# Reviewing a nanobody interface with a PqqD family protein

The site on this PqqD family protein, from a Desulfobacterales bacterium, posed a mixed chemical problem. A strand offered backbone groups for hydrogen bonding, while the neighboring helices set hydrophobic side chains among aspartates and a lysine. A binder had to cover the nonpolar surface without stranding the polar groups around it.

Target sequence: MTLSDTTKVSVSDHTLTQNVRGETVMLNLDSECYFGLDKVGTRMWTVLCETESIQKAYETLKDRYDVAADVLRSDLVDFVEKMAGHGLLELHDK

Starting nanobody (VHH) sequence: EVKLVESGGGLVQPGGSLRLSCAASGSISDFKTLGWYRQTPGKQRDLVADISRTGLIVYGDSVKGRFTISRDNTKNTVYLQMNSLKPEDTAVYYCYGIDRSGRTYWGQGTQVTVSS

Predicted complex (target, then binder):
């Protein structure tokens, strides 16, 4: 999915999460599949949940990572697409 | 030219533990995804676990809470900690990776046998 100014994200109602020592354990209640986030993924997840916007998450994260801007944007899009594909995030136009 | 080399397989009793390692000849941060599949004779390869470059971990249904995948970028290695092993976990375990261009790499496989 291509980023746009209007794309919003939200945590799926059917996902259980637990933070353990800066990492995250996730269960999708519908599929009964388990997922995890290491410390890098947990930070990205936390920022996405707080900002509810791919663009705002990018702006929050770009000053904290020593990577090229296009690499960070590509990583964030890939993360959101994978999370949505597993039913952990929902995507909305507004 | 990138190679993935598994180690740590072997024979273990039910209820036991093993730790598999997969060493990459290049940087593991160049992979979009690194992880493990397993295969029993006569069946297709099943996802065990993988980890993305951004730290998202996906576990297969059959390993539910018993296995943990992790990575160490400084050692260019991904690990699979396998606990509470059952005879049903007996399989050849393959490391796999997908690079940024979408090319898939497979290791040679390491045998894990869970038997008393």
């Amino acid at each position: 999915m291509t980023l746009s100014d209007t794309t919003k994200v939200s945590v799926s109602d059917h996902t259980l999460t637990q933070n353990v020592r800066g990492e995250t354990v996730m269960l999708n209640l519908d599929s009964e599949c388990y997922f995890g986030l290491d410390k890098v993924g947990t930070r990205m997840w936390t920022v996405l949940c707080e900002t509810e916007s791919i663009q705002k998450a990018y702006e929050t994260l770009k000053d904290r990572y020593d990577v090229a801007a296009d690499v960070l944007r590509s990583d964030l899009v890939d993360f959101v697409e994978k999370m949505a594909g597993h039913g952990l995030l929902e995507l909305h136009d507004k | 030219e990138v190679k993935l080399v598994e180690s740590g397989g072997g024979l273990v009793q039910p209820g036991g533990s093993l730790r598999l390692s997969c060493a990459a000849s290049g940087s593991i941060s160049d992979f979009k995804t690194l992880g493990w599949y397993r295969q029993t004779p006569g069946k297709q390869r099943d996802l065990v676990a993988d980890i993305s470059r951004t730290g998202l971990i996906v576990y297969g249904d059959s390993v539910k809470g018993r296995f943990t995948i992790s990575r160490d970028n400084t050692k260019n290695t991904v690990y699979l900690q396998m606990n509470s092993l059952k005879p049903e976990d007996t399989a050849v375990y393959y490391c796999y990776g997908i690079d940024r261009s979408g090319r898939t790499y497979w290791g040679q496989g390491t045998q894990v046998t869970v038997s008393s």

All structures here were modeled, and every binding outcome is a prediction drawn from them rather than a measurement. Numbering runs sequentially along each chain and follows no antibody scheme.

The starting binder engaged mainly through CDR2. Its T54, G55, I57 and Y59 made backbone hydrogen bonds with target G41, D38, G36 and Y34, respectively. Binder L56 and V58 added nonpolar contacts, while R53 and framework R71 formed salt bridges with target D75 and D38. Each candidate carried binder mutations made on the best design so far, called the reference, and was compared with it.

## 1. T54S/I57V

As a result of T54S/I57V, predicted affinity toward the target fell. Each CDR2 side chain lost a carbon, and both backbone hydrogen bonds survived. Binder S54 still touched target M44 and F79 but no longer D75, while V57 kept the contact with target G36. Thinner packing at position 54 was a plausible cause, although the two mutations were not separated.

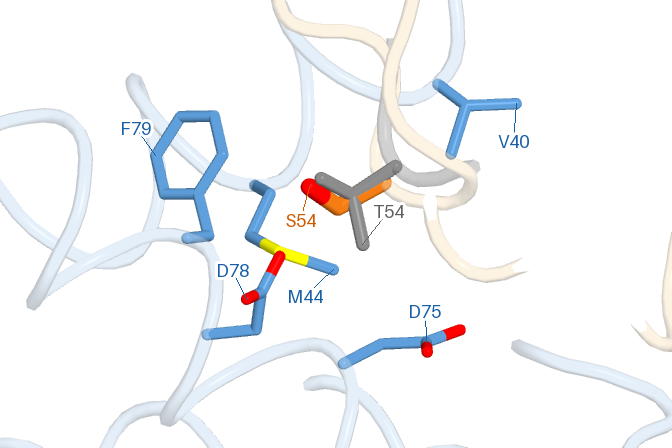
T54S near target M44, D75 and F79, with the old side chain gray, the new one orange and target residues blue. In every panel, a dashed line is a polar contact in that particular model; some don't hold up in repeat predictions, and the text doesn't count them.

## 2. I51K/G55S/V58I

The predicted binding outcome for I51K/G55S/V58I, against the unchanged reference, was a large loss. Binder I51 had grazed target D38, G55 had bonded to that residue's backbone, and V58 had rested against target F35 and H86. The candidate could not be placed reliably, so its contacts were unknown. A lysine near an aspartate might look attractive, but it did not rescue this combination.

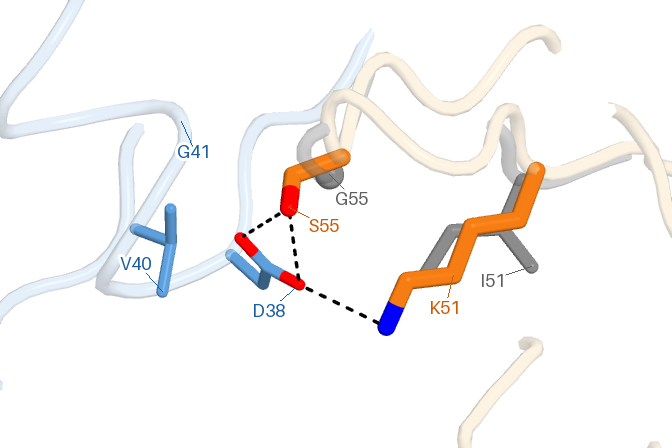
G55S and I51K with target D38, V40 and G41.

## 3. R53H/L56W/V58S

R53H/L56W/V58S was expected to weaken the complex greatly, and no dependable binding geometry emerged. Histidine, shorter than arginine and mostly neutral, would be a poor substitute in the salt bridge to target D75. Tryptophan may have overfilled the leucine's space among target L37, K82 and M83, while serine offered little nonpolar surface to target F35.

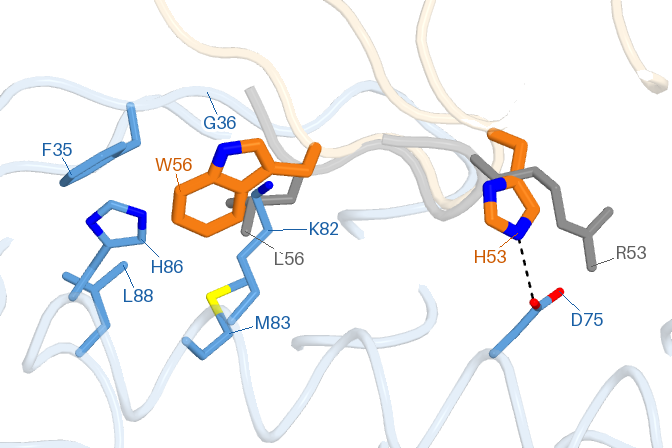
L56W and R53H with target D75, K82, M83 and H86.

## 4. G55H/I57T

With G55H/I57T, the modeled complex seemed far more loosely bound, and its arrangement was uncertain. Both original residues had hydrogen-bonded to the target backbone, at D38 and G36. Glycine permits close approaches and backbone angles that other residues resist, so histidine may have disrupted this pairing. Threonine also made position 57 smaller and more polar.

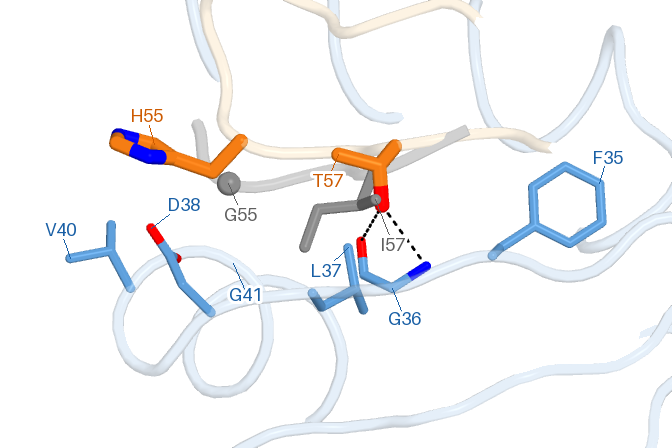
G55H and I57T alongside target G36, L37 and D38.

## 5. G55S/V58L

G55S/V58L cost the binder much of its predicted affinity and left it without a credible pose. Both changes looked mild, but even serine adds a side chain where glycine had approached target D38. Leucine also has a different shape from the valine that had met target F35 and H86. Crowding at either position could have been responsible.

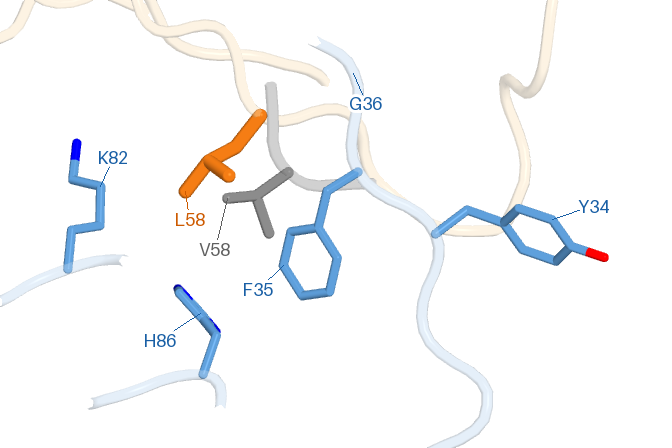
V58L with target Y34, F35 and H86.

## 6. S29F/K32S/T33V

For S29F/K32S/T33V, the computed binding outcome was roughly a wash, and the starting design remained the reference. In CDR1, binder K32 had only brushed target K82, whereas S32 hydrogen-bonded to it. Position 33 stayed in marginal contact with that lysine, and position 29 had no stable partner before or after. The contacts did not explain why the new bond brought no net benefit.

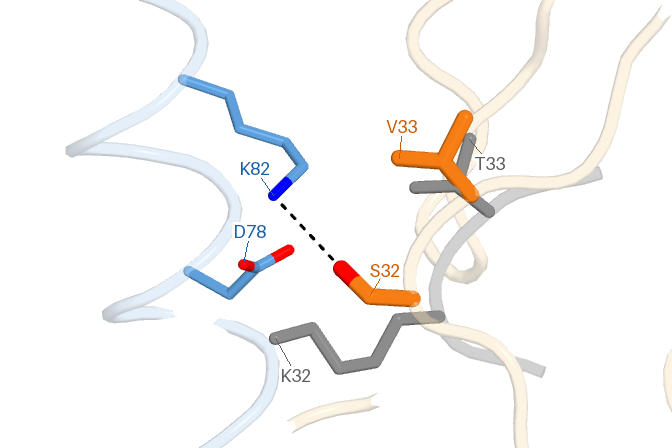
K32S and T33V with target D78 and K82.

## 7. R53Y/G55H

R53Y/G55H was predicted to weaken binding severely, with no trustworthy placement on the target. Tyrosine removed the positive charge that had paired with target D75, and histidine again put a ring where glycine had met the backbone of target D38. Lost charge pairing, steric strain or both may have contributed.

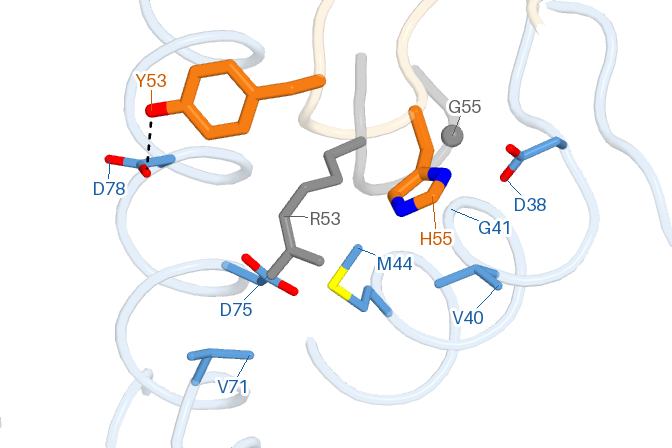
G55H and R53Y with target D38, G41 and D75.

## 8. S52I/L56T

With S52I/L56T, the predicted complex appeared much looser, and its contacts could not be assigned. Binder S52 had lain just within reach of target K82, where a branched isoleucine might have been awkward. Threonine shortened position 56 and introduced a hydroxyl, probably a poor match for hydrophobic target L37 and M83.

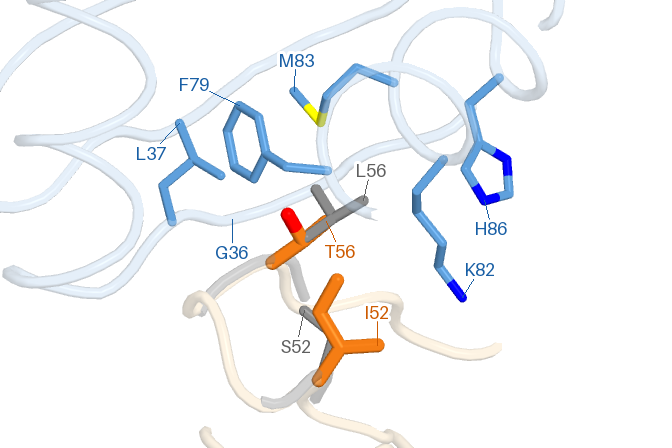
L56T and S52I with target L37, K82 and M83.

## 9. S52K/L56I/I57Y

As a result of S52K/L56I/I57Y, computed affinity dropped sharply, and no reliable pose remained. Binder K52 may have been repelled by target K82. Isoleucine kept position 56 hydrophobic but moved its branch next to the backbone, while tyrosine added bulk where I57 had paired with target G36. Any of these could have disturbed CDR2.

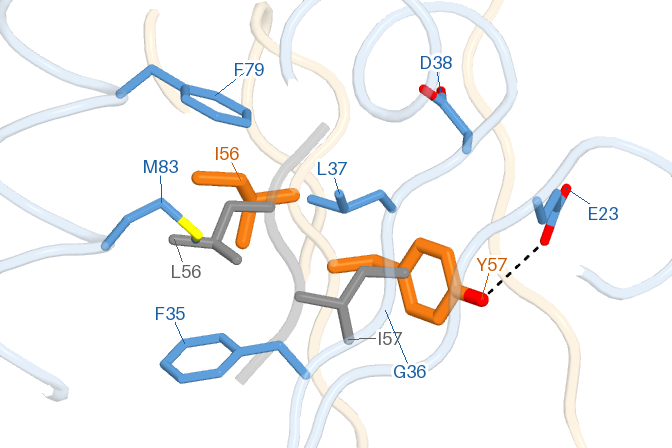
L56I and I57Y with target G36, L37 and M83.

## 10. T33W/R53K/Y59L

The outcome for T33W/R53K/Y59L was a large loss of predicted binding, with the geometry unresolved. Lysine preserved the charge facing target D75 but lacked arginine's reach. Leucine removed the aromatic ring that had lain against target Y34 and F35, and tryptophan greatly enlarged a CDR1 residue that had skimmed target K82. Their separate effects could not be distinguished.

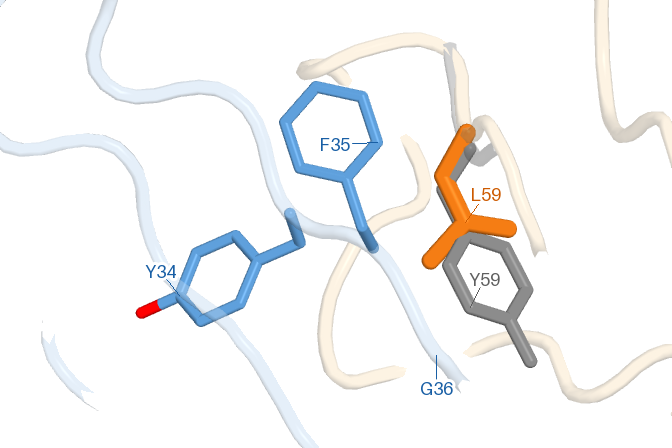
Y59L, overlaid on the earlier design's pose, with target Y34, F35 and G36.

## 11. K32D/T54V/I57L

K32D/T54V/I57L was expected to strengthen the complex, and this candidate became the reference. Reversing the charge at binder position 32 replaced a glancing contact between lysines with a salt bridge to target K82, although it also brought D32 near the like-charged target D78.

Binder V54 lost the backbone bond to target G41 and the contact with M44, sitting instead against target D75, D78 and F79. Binder L57 kept its bond to target G36 and also reached L37. Better charge complementarity was a reasonable explanation, but the repacking could have mattered as much.

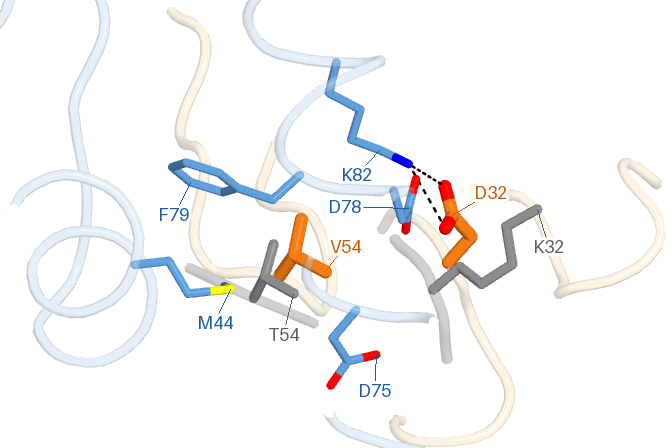
T54V and K32D with target D75, D78, F79 and K82.

## 12. V54I/G55S/Y59F

With V54I/G55S/Y59F, the modeled complex seemed far less tightly bound than the new reference and had no well-defined pose. Isoleucine added bulk near target F79, and phenylalanine removed the hydroxyl from the residue paired with target Y34. Suspicion again fell on losing the glycine beside target D38, although that mutation was not isolated.

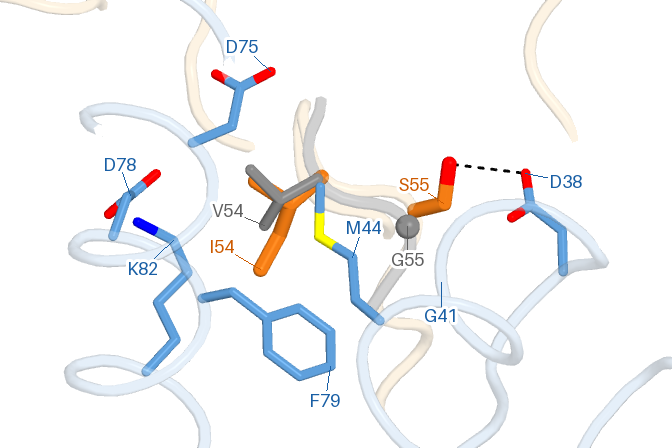
V54I and G55S with target D38, D75 and F79.

## 13. L56N/L57N/Y59M

Following L56N/L57N/Y59M, much of the predicted affinity was lost, along with any dependable placement. Binder L56 had contacted target F35, L37, K82 and M83, and binder L57 had covered target G36 and L37. Asparagines are costly to bury without hydrogen-bond partners and probably suited this surface poorly. Methionine also replaced the ring beside target Y34 with a flexible chain.

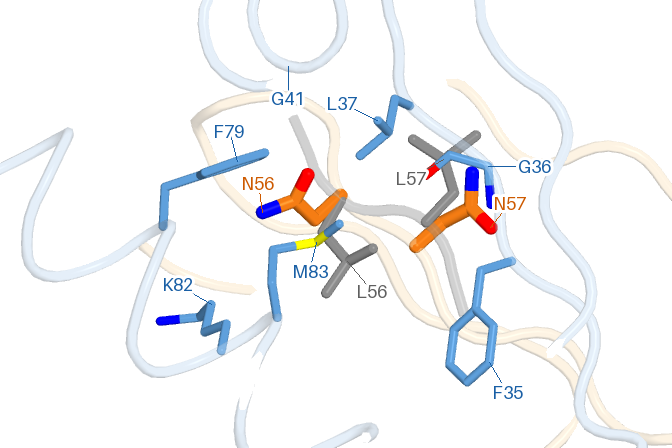
L56N and L57N, overlaid on the earlier design's pose, with target F35, G36, L37 and M83.

## 14. T33K/S52Y

The predicted binding outcome for T33K/S52Y was a gain, and both mutations were carried forward. Binder S52 already touched target K82 in the reference, and Y52 kept that partner. An aromatic ring can cover more of a lysine's hydrocarbon stem, perhaps offering a fit that isoleucine and lysine had not. Binder K33 made no steady target contact where threonine had grazed K82, but an indirect contribution remained possible.

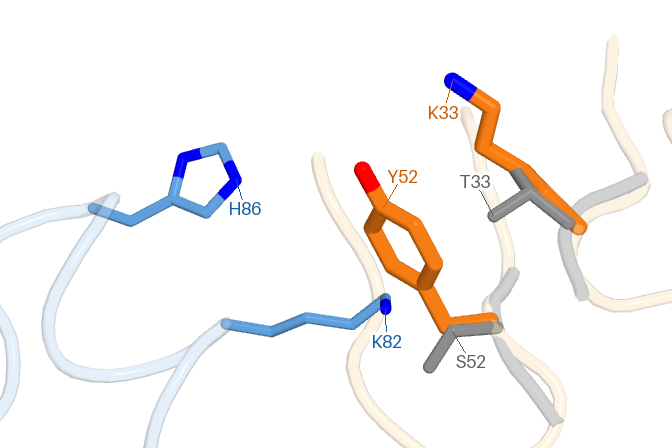
S52Y and T33K with target K82 and H86.

## 15. R53W/L56W/L57Y

R53W/L56W/L57Y was expected to weaken the complex substantially, and the binder could not be positioned with confidence. The mutations removed the charge paired with target D75 and put large rings where leucines had met target G36, L37 and M83. As in candidate 3, extra hydrophobic bulk may have exceeded the available space.

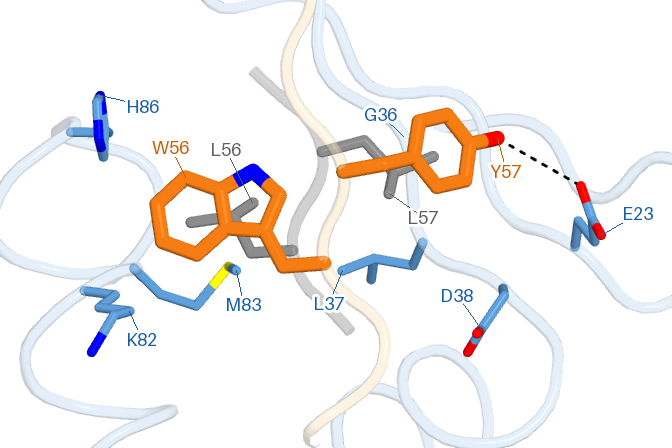
L56W and L57Y with target G36, L37, K82 and M83.

## 16. S29F/D32Q/Y52D

With S29F/D32Q/Y52D, the computed complex seemed much more loosely bound. Binder Q32 lost the salt bridge to target K82, D52 formed one in its place, and position 29 still had no steady contact. Farther along CDR2, V58 lost its contacts with target F35 and H86, and Y59 lost its backbone bond to target Y34. Relocating the salt bridge apparently did not compensate for losing the ring and loosening the strand pairing.

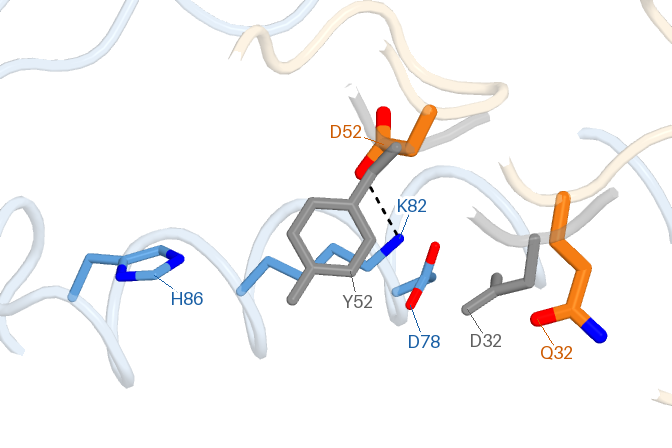
Y52D and D32Q with target D78, K82 and H86.

## 17. V58A/Y59E

As a result of V58A/Y59E, predicted affinity fell steeply. Binder A58 no longer reached target F35 or H86. Binder E59 still touched target Y34 but lost both the backbone bond to it and the contact with F35. This suggested that the original side chains helped hold this end of CDR2 against the target strand.

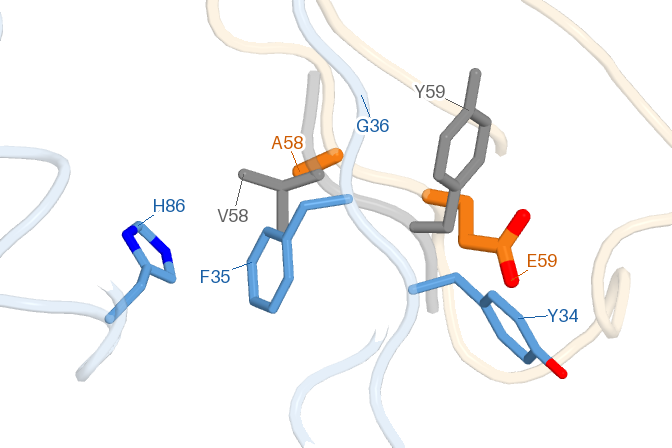
Y59E and V58A with target Y34, F35 and H86.

## 18. S29L/L57I/R100L

For S29L/L57I/R100L, the outcome was a gain in predicted binding, making this candidate the reference. Position 57 returned to isoleucine with the same backbone bond and packing at target G36. Neither position 29 in CDR1 nor position 100 in CDR3 made steady target contact before or after. The contacts therefore did not explain the improvement.

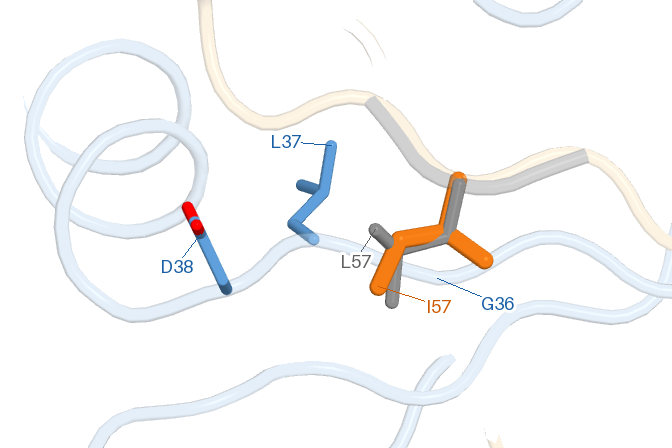
L57I with target G36, L37 and D38.

## 19. V54M/I57W/V58I

V54M/I57W/V58I was predicted to weaken the complex greatly, leaving no reliable pose, and the reference was retained. All three side chains grew: position 54 beside target D75, D78 and F79, position 57 over target G36, and position 58 against target F35 and H86. Together they may have prevented the close approach needed for backbone pairing.

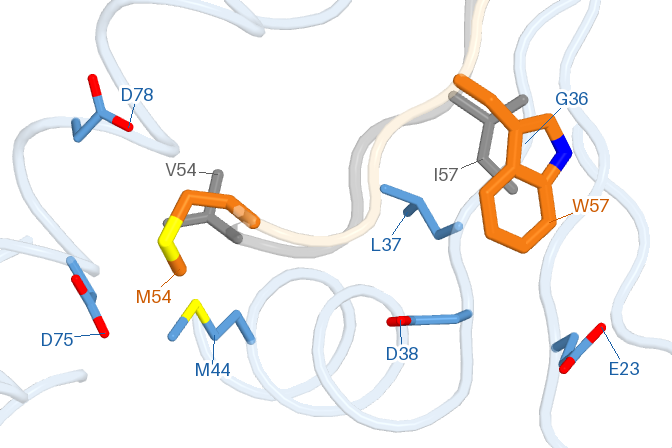
V54M and I57W with target G36, L37, D75 and D78.

## The resulting design and what the target favors

Candidate 18 was the best overall, with predicted binding far better than that of the start. It carried S29L/K32D/T33K/S52Y/T54V/R100L, and its interface was modeled with confidence.

Final sequence: EVKLVESGGGLVQPGGSLRLSCAASGSILDFDKLGWYRQTPGKQRDLVADIYRVGLIVYGDSVKGRFTISRDNTKNTVYLQMNSLKPEDTAVYYCYGIDLSGRTYWGQGTQVTVSS

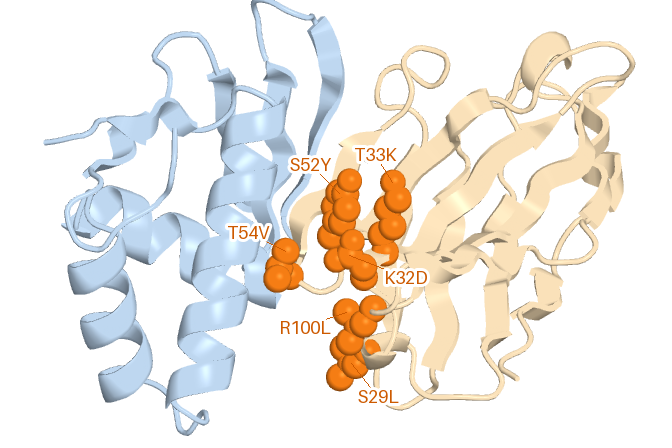
The whole final complex, with the target pale blue, the binder pale orange and side chains that differ from the start as orange spheres.

The predictions favored a CDR2 whose backbone paired with target D38, G36 and Y34 through binder G55, I57 and Y59. Around that pairing, they favored closely fitted side chains: valine at 54 against target F79, leucine at 56 against target L37 and M83, isoleucine or leucine at 57, valine at 58 against target F35 and H86, and tyrosine at 59. The preferred charge pattern set binder R53 and R71 against target D75 and D38, while target K82 received a salt bridge from binder D32 and packing from Y52.

The predictions argued against replacing binder G55, L56 or R53, trading the side chains at 56 through 59 for small polar or charged ones, and adding large rings at 56 or 57. Because every candidate combined mutations, these preferences remain inferences, with glycine at 55 and leucine at 56 among the most consistently supported.